# Shaping a nanobody against a RelE/StbE family toxin

The starting design is a 116-residue nanobody (VHH) set against a strand-rich face of a type II toxin-antitoxin mRNA interferase toxin, RelE/StbE family, from Ignavibacteria. All structures here are predicted, and every verdict on binding comes from scoring their interfaces, not from experiment.

Target sequence: MNKLVLSPHFKKAYKKIVRKIPLLQEQIDSSIKLLEKDIYDVKLKTHKLSGELLGCYACSCGYDCRIIFTIEEEDNVQIILLITIGTHDEIY

Starting nanobody: EVQLQASGGGLVQAGGSLRLSCAASRSILDYLSTGWYRQAPGKQRELVASILSLGTKNYPDSVKGRFAISRDNAENTVYLQMNSLKPEDTAVYYCNTRDFGLRGFWGQGTQVTVSS

The predicted pose of the binder on its target:
Amino acid sequence: MNKLVLSPHFKKAYKKIVRKIPLLQEQIDSSIKLLEKDIYDVKLKTHKLSGELLGCYACSCGYDCRIIFTIEEEDNVQIILLITIGTHDEIY
Amino acid sequence: EVQLQASGGGLVQAGGSLRLSCAASRSILDYLSTGWYRQAPGKQRELVASILSLGTKNYPDSVKGRFAISRDNAENTVYLQMNSLKPEDTAVYYCNTRDFGLRGFWGQGTQVTVSS
């Protein structure tokens, strides 16, 4: 079972992108539900990041929208920590 | 603002070992990750080890099995154990922390030289 944890930074970024692009909210919420259920669902396009962000993952949450997260394990529970969300330009 | 001090570099023969230390001025548990990077002359800086907040460790293939990252949370210190060193490992080694907004904070480098 996956345990989804939203960082304070992620919560702020979520509010910002939903305010800026309200039409993305349904897709973002759907991606978050999929992350909790199956991080490798084909719709998410989950991939490892490289270079300075090695150890982090990214997935799609709509057009030009990405969620950055980590995957760790504690007491045989997979912990998915959502770090940030935004458009390509906002993240990179 | 975290300050990082790396130490433990030096000259070592191929096949030898070194242990690098990175002392942090604040608790490393307040950060997403702590890690070690290296940069050889004329090359881009590359990650060689990282440890995430819950202890997950990451290594690129070039050092996997030879390098081991560890931490001492009480001492706010992260270590890099480097074994089976090769001349290709010669570089300046830097420690770094990354906060939960993915911003990086860097220490000064320590030179590692591996002779053939």
């Amino acid at each position: 079972m996956n345990k989804l944890v939203l960082s304070p930074h992620f919560k702020k970024a979520y509010k910002k992108i939903v305010r800026k692009i309200p039409l993305l909210q349904e897709q973002i919420d759907s991606s978050i539900k999929l992350l909790e259920k199956d991080i490798y669902d084909v719709k998410l396009k989950t991939h490892k990041l490289s270079g300075e962000l090695l150890g982090c993952y990214a997935c799609s949450c709509g057009y030009d929208c990405r969620i950055i997260f980590t995957i760790e394990e504690e007491d045989n529970v997979q912990i998915i920590l959502l770090i940030t969300i935004g458009t390509h330009d906002e993240i990179y | 603002e975290v300050q990082l001090q790396a130490s433990g570099g030096g000259l070592v023969q191929a096949g030898g070992s070194l242990r690098l230390s990175c002392a942090a001025s604040r608790s490393i548990l307040d950060y997403l990750s702590t890690g070690w990077y290296r940069q050889a002359p004329g090359k881009q800086r590359e990650l060689v080890a990282s440890i995430l907040s819950l202890g997950t460790k990451n290594y690129p293939d070039s050092v996997k099995g030879r390098f081991a990252i560890s931490r001492d949370n009480a001492e706010n210190t992260v270590y890099l154990q480097m074994n089976s060193l090769k001349p290709e490992d010669t570089a300046v080694y830097y420690c770094n922390t990354r906060d939960f907004g993915l911003r990086g904070f860097w220490g000064q480098g320590t030179q590692v030289t591996v002779s053939s």

Numbering runs sequentially along each chain rather than by an antibody scheme. Mutations always refer to the nanobody.

CDR2 gathers around the target's E72, with hydrogen bonds from S53, L54, G55 and T56. CDR3's R98 forms a salt bridge with the target's E52, whose backbone also bonds to R98 and the framework's Y37. Between these sites, the nanobody's L32, F100 and L102 cover a hydrophobic patch that includes the target's L53, L81 and I83.

Each trial mutates the current lead, initially this design, and is judged against it.

## CDR2, CDR3 and the target's glutamates

What does L54->M/T56->H/R98->P do across CDR2 and CDR3?

Result: It is predicted to be strongly deleterious. No reliable pose emerges, so the new contacts are unknown. T56's hydroxyl and R98's charge both disappear, which may weaken the hold on the target's E72 and E52 at once.

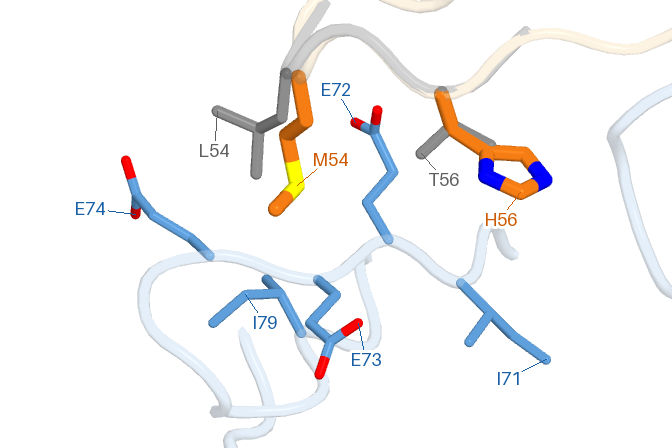
L54->M/T56->H, laid onto the earlier pose, near target I71, E72, E73, E74 and I79, with old side chains gray, new ones orange and target residues blue, as in every close-up. In every panel, a dashed line is a polar contact in that particular model; the discussion ignores those that don't recur across predictions.

How does G55->Y/F100->L fare?

Result: The variant is predicted to bind far worse, and it cannot be placed with confidence. Previously, the nanobody's G55 bonded through its backbone to target E72, and F100 rested on target L81. Tyrosine may strain a turn suited to glycine, while leucine offers less surface than a ring.

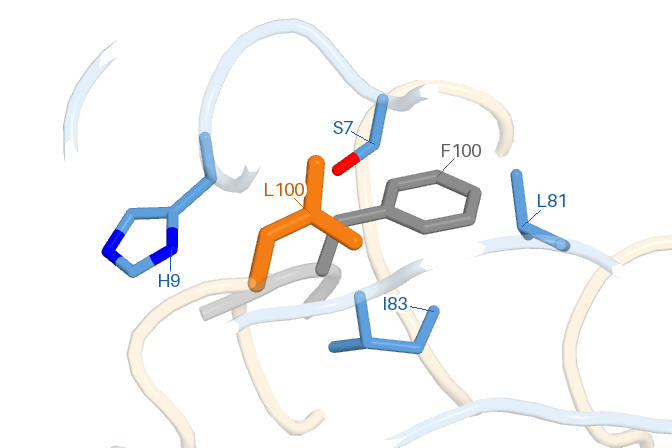
F100->L with target S7, H9, L81 and I83.

What comes of S53->V/L102->F?

Result: This pair is inferior by the score. V53 lacks serine's hydroxyl and only grazes target E72. F102 keeps leucine's contacts with target L53 and I83 and adds C56, I68 and T84, but Y37 and R98 lose their bonds to the backbone of target E52. The wider hydrophobic contact apparently fails to repay the polar losses.

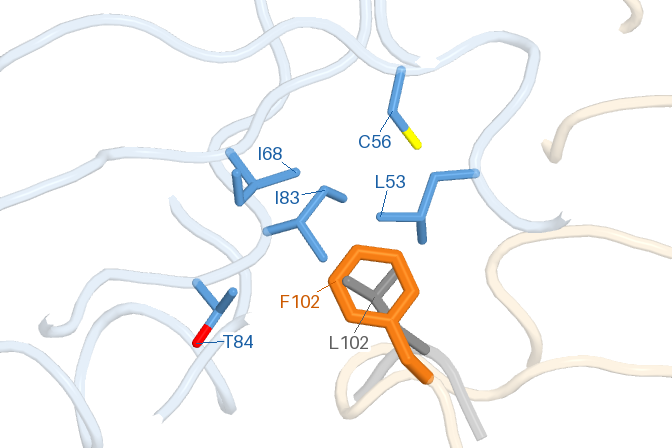
L102->F among target L53, C56, I68, I83 and T84.

And N58->H/R98->P?

Result: A much weaker interaction is predicted, with no trustworthy pose. N58 had lain against the target's L54 and G55. Proline cannot reproduce R98's bonds to target E52 and, being shared with the first trial, is the likelier culprit, though it is never tested alone.

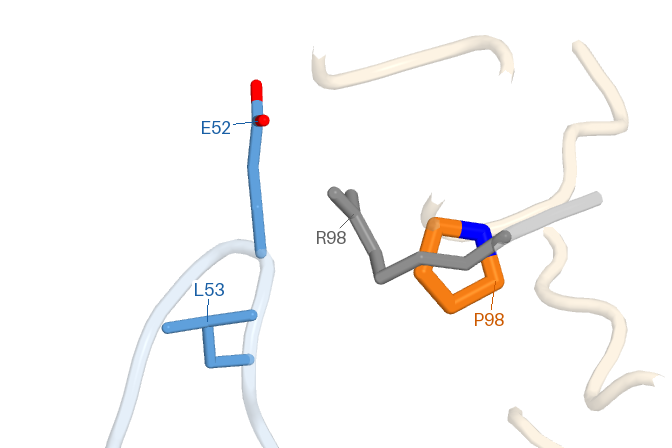
R98->P, laid onto the earlier pose, beside target E52 and L53.

## The hydrophobic patch and its edges

What happens with L32->F/L54->F/F100->Y, which touches all three CDRs?

Result: The combination is predicted to be beneficial and becomes the current lead. F32 extends leucine's contact with target I83 to C56 and T70. F54 preserves the backbone bond to target E72 and adds contact with E74. Y100 spreads from target L81 to S7, H9 and I83, and its backbone bonds to H9. Broad rings seem to suit this surface, although the credit cannot be divided among them.

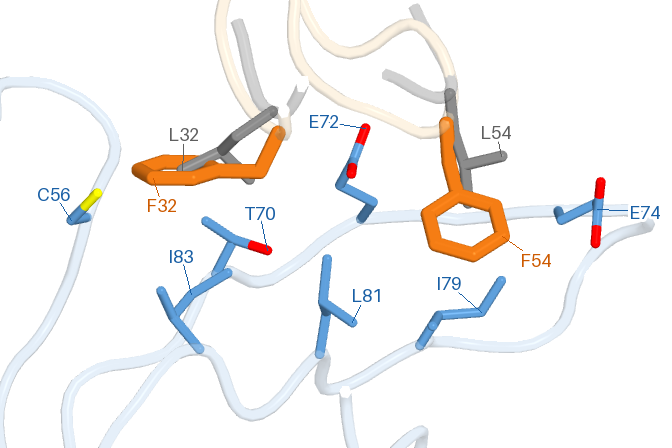
L54->F and L32->F with target C56, T70, E72, E74, I79, L81 and I83.

How do two small changes, L52->I/G101->A, play out?

Result: They are predicted to be strongly deleterious. I52 meets target T70 and E72 as leucine did, and A101 firms up glycine's faint contact with target H9. Meanwhile, Y100 stops lying against H9, and R98 leaves target L53. Alanine may displace its neighbor, but these shifts hardly explain so large a drop.

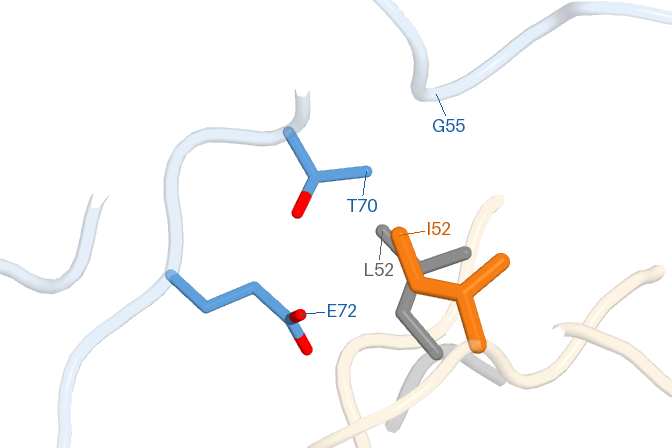
L52->I near target G55, T70 and E72.

What about S53->Y/F54->R in CDR2?

Result: The design is predicted to bind worse. R54 keeps the backbone bond to target E72 and gains a salt bridge with E74. However, Y53 loses serine's backbone bond to E72, and Y100 loses its packing against target H9. An exposed salt bridge competes with water, so it may offer little compensation.

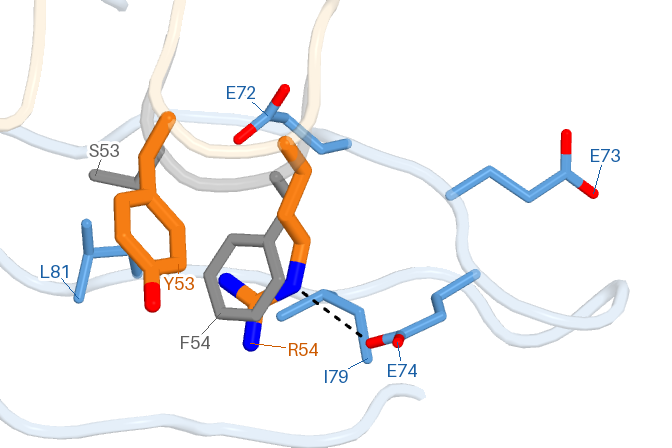
F54->R and S53->Y beside target E72, E73, E74, I79 and L81.

Where does F32->D/F54->L leave the design?

Result: It is far inferior by the score. D32 merely brushes target L81 and I83, where phenylalanine covered C56, T70 and I83. The nanobody's L54 no longer reaches target I79, and R98's salt bridge to target E52 breaks. A carboxylate is probably a poor match for this greasy surface.

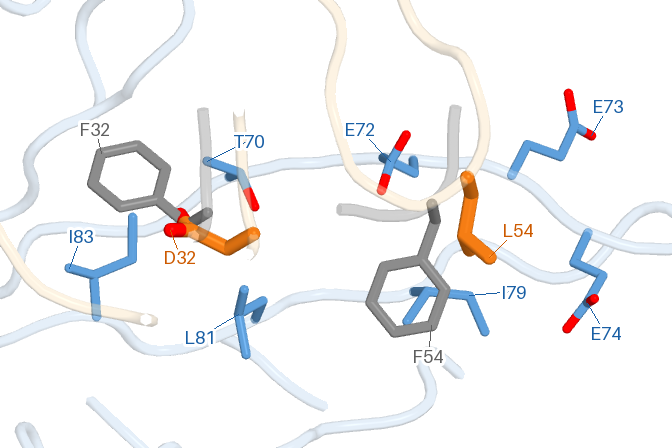
F54->L and F32->D with target T70, E72, E73, E74, I79, L81 and I83.

What is the effect of F32->K/S53->H/Y100->N?

Result: Predicted binding falls sharply. H53 retains the backbone bond to target E72, but K32 finds no stable partner and N100 keeps only a trace of contact with target H9. The pose shifts, and R98 loses its salt bridge. Replacing both rings with polar groups likely leaves the hydrophobic patch poorly covered.

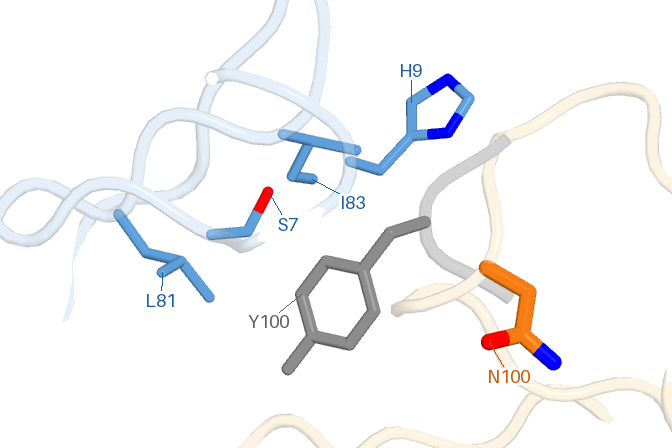
Y100->N near target S7, H9, L81 and I83.

How does F32->L/L52->I/G55->L compare?

Result: It is predicted to bind much worse, and no dependable pose is found. F32's broad contact, L52's seat on target T70 and E72, and G55's flexibility are all altered together. Leucine at 32 was tolerated in the starting design, so suspicion falls more on the CDR2 mutations.

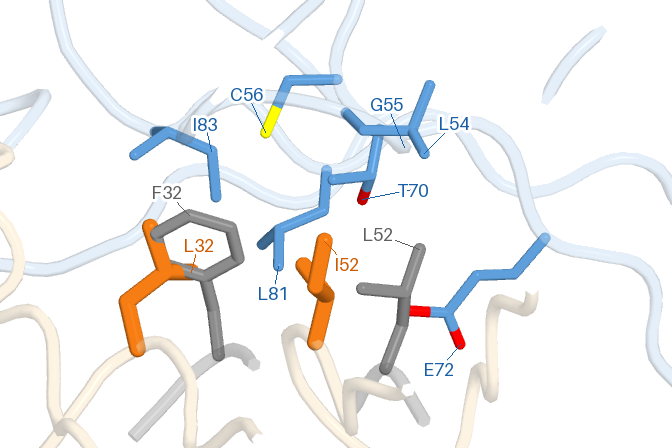
L52->I and F32->L with target L54, G55, C56, T70, E72, L81 and I83.

## Around the target's E52 loop

What follows from S33->L/S53->P, in CDR1 and CDR2?

Result: The pair is predicted to be strongly beneficial and is carried forward as the current lead. P53 trades serine's backbone bond to target E72 for contact with L81. L33 lightly meets target E52, L54 and C56, where serine had no steady partner, and the framework's W106 now rests against E52. Proline may also stiffen CDR2 in a useful shape, but neither mutation is tested alone.

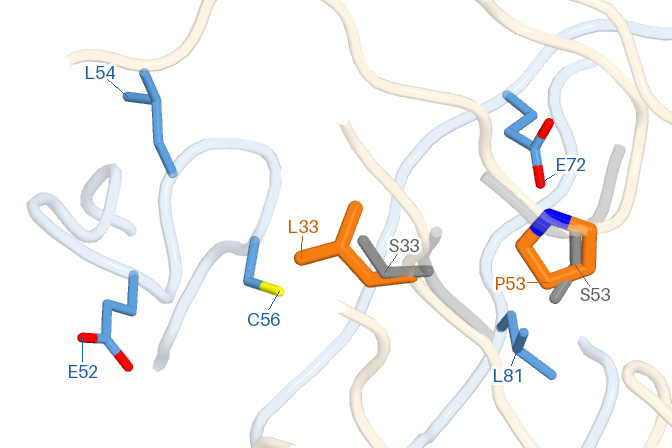
S53->P and S33->L with target E52, L54, C56, E72 and L81.

What does I28->L/R98->H bring?

Result: This variant is superior by the score and takes over as the current lead. Residue 28, in CDR1, makes no lasting target contact before or after. H98 exchanges arginine's salt bridge and bond to the target backbone for a hydrogen bond to E52 itself, while still lying against target E52 and L53. L33 also settles onto L53. A compact polar ring may fit here better than a long charged chain.

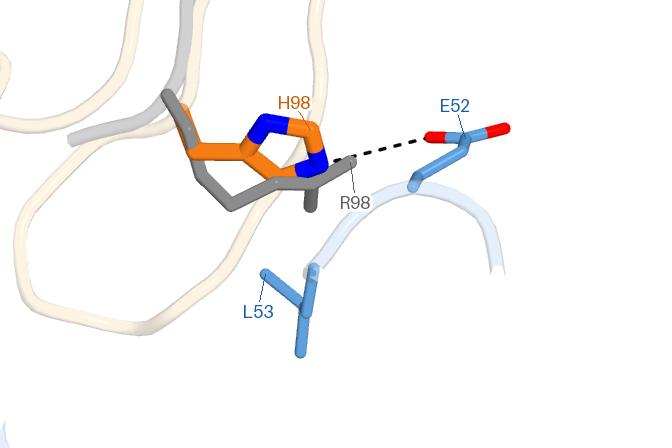
R98->H beside target E52 and L53.

How is F32->P/Y100->V received?

Result: A large loss in binding is predicted. P32 gives up phenylalanine's contacts with target C56, T70 and I83, while V100 keeps target H9 but loses S7 and I83. Both side chains are nonpolar, which suggests that these positions need reach as well as hydrophobicity.

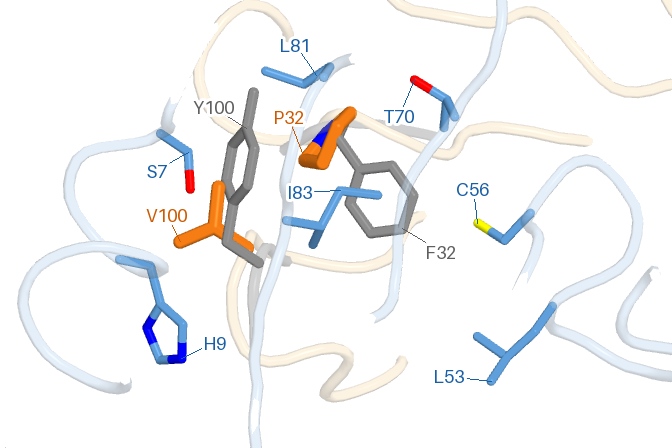
Y100->V and F32->P with target S7, H9, L53, C56, T70, L81 and I83.

What changes with L33->W/G55->R?

Result: The pair is predicted to be deleterious. W33 stays on target L53 and adds a hydrogen bond to the backbone of target L54, and R55 retains the backbone bond to target E72. Yet H98 lets go of target E52, and L102 leaves target L53. The bulky indole may crowd these neighbors.

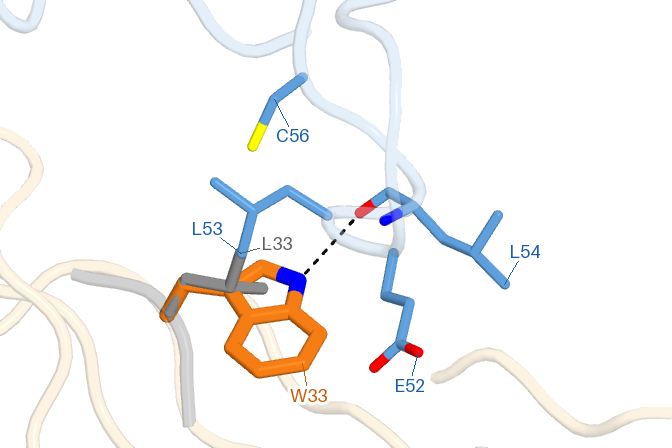
L33->W near target E52, L53, L54 and C56.

## Across the strands and the neighboring loop

How does F54->M/L102->F measure up?

Result: It is far inferior by the score. M54 keeps target E72 and I79 but swaps L81 for E74. F102 adds target I83 to leucine's contacts with L53, I68 and T84. Elsewhere, F32 slips off target T70, P53 off L81 and H98 off L53, so the larger ring at 102 may be nudging its neighbors out of place.

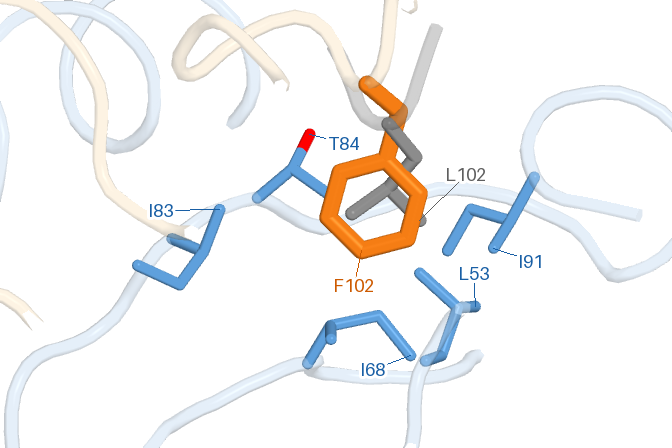
L102->F among target L53, I68, I83, T84 and I91.

What about L33->I/G101->S?

Result: The variant is predicted to bind worse. S101 gains a hydrogen bond to target H9, which glycine only skimmed, but I33 loses leucine's contact with target L53. Branching close to the backbone may shorten its reach, or CDR3 may miss glycine's flexibility.

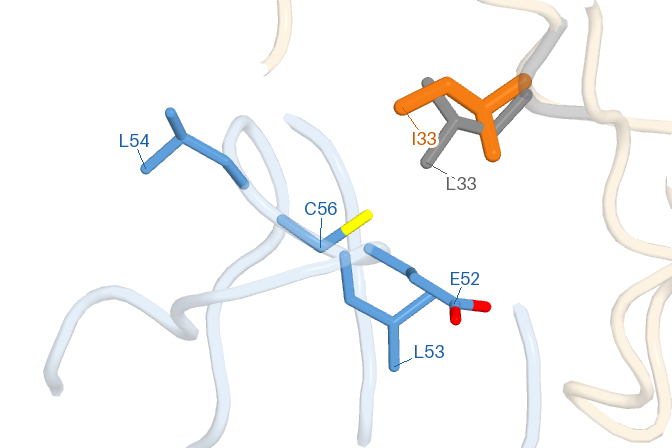
L33->I near target E52, L53, L54 and C56.

## The whole interface

The best design overall carries I28->L/L32->F/S33->L/S53->P/L54->F/R98->H/F100->Y. It is predicted to bind far better than the start, with a confidently modelled interface.

Final nanobody: EVQLQASGGGLVQAGGSLRLSCAASRSLLDYFLTGWYRQAPGKQRELVASILPFGTKNYPDSVKGRFAISRDNAENTVYLQMNSLKPEDTAVYYCNTHDYGLRGFWGQGTQVTVSS

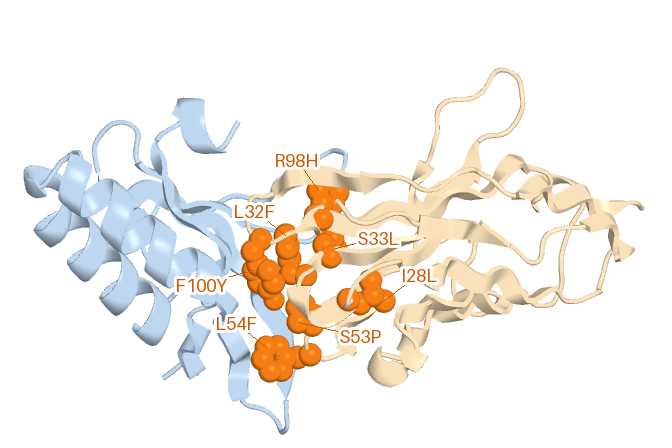
The final complex, with the target pale blue, the nanobody pale orange and side chains that differ from the start as orange spheres.

Because mutations always came in groups, the preferences at single positions are inferences. The predictions favor aromatic coverage of the target's hydrophobic face: F32 over C56, T70 and I83, F54 over I79 and L81, and Y100 across S7, H9 and I83. Smaller nonpolar residues complete the fit, with L33 against the target's L53, L52 against its T70, P53 against its L81, and L102 among its L53, I68 and T84.

The target's glutamates appear to want well-placed hydrogen bonds more than opposing charges. E72 is held by the backbone of nanobody residues 54 to 56 and by T56's side chain, while E52 is met by H98, with W106 alongside.

The predictions disfavor designs with charge or proline at 32, small side chains at 100, proline at 98, isoleucine at 52, isoleucine or tryptophan at 33, phenylalanine at 102, or a replacement for glycine at 55 or 101. They favor new contacts that leave the neighboring hold on the target largely intact.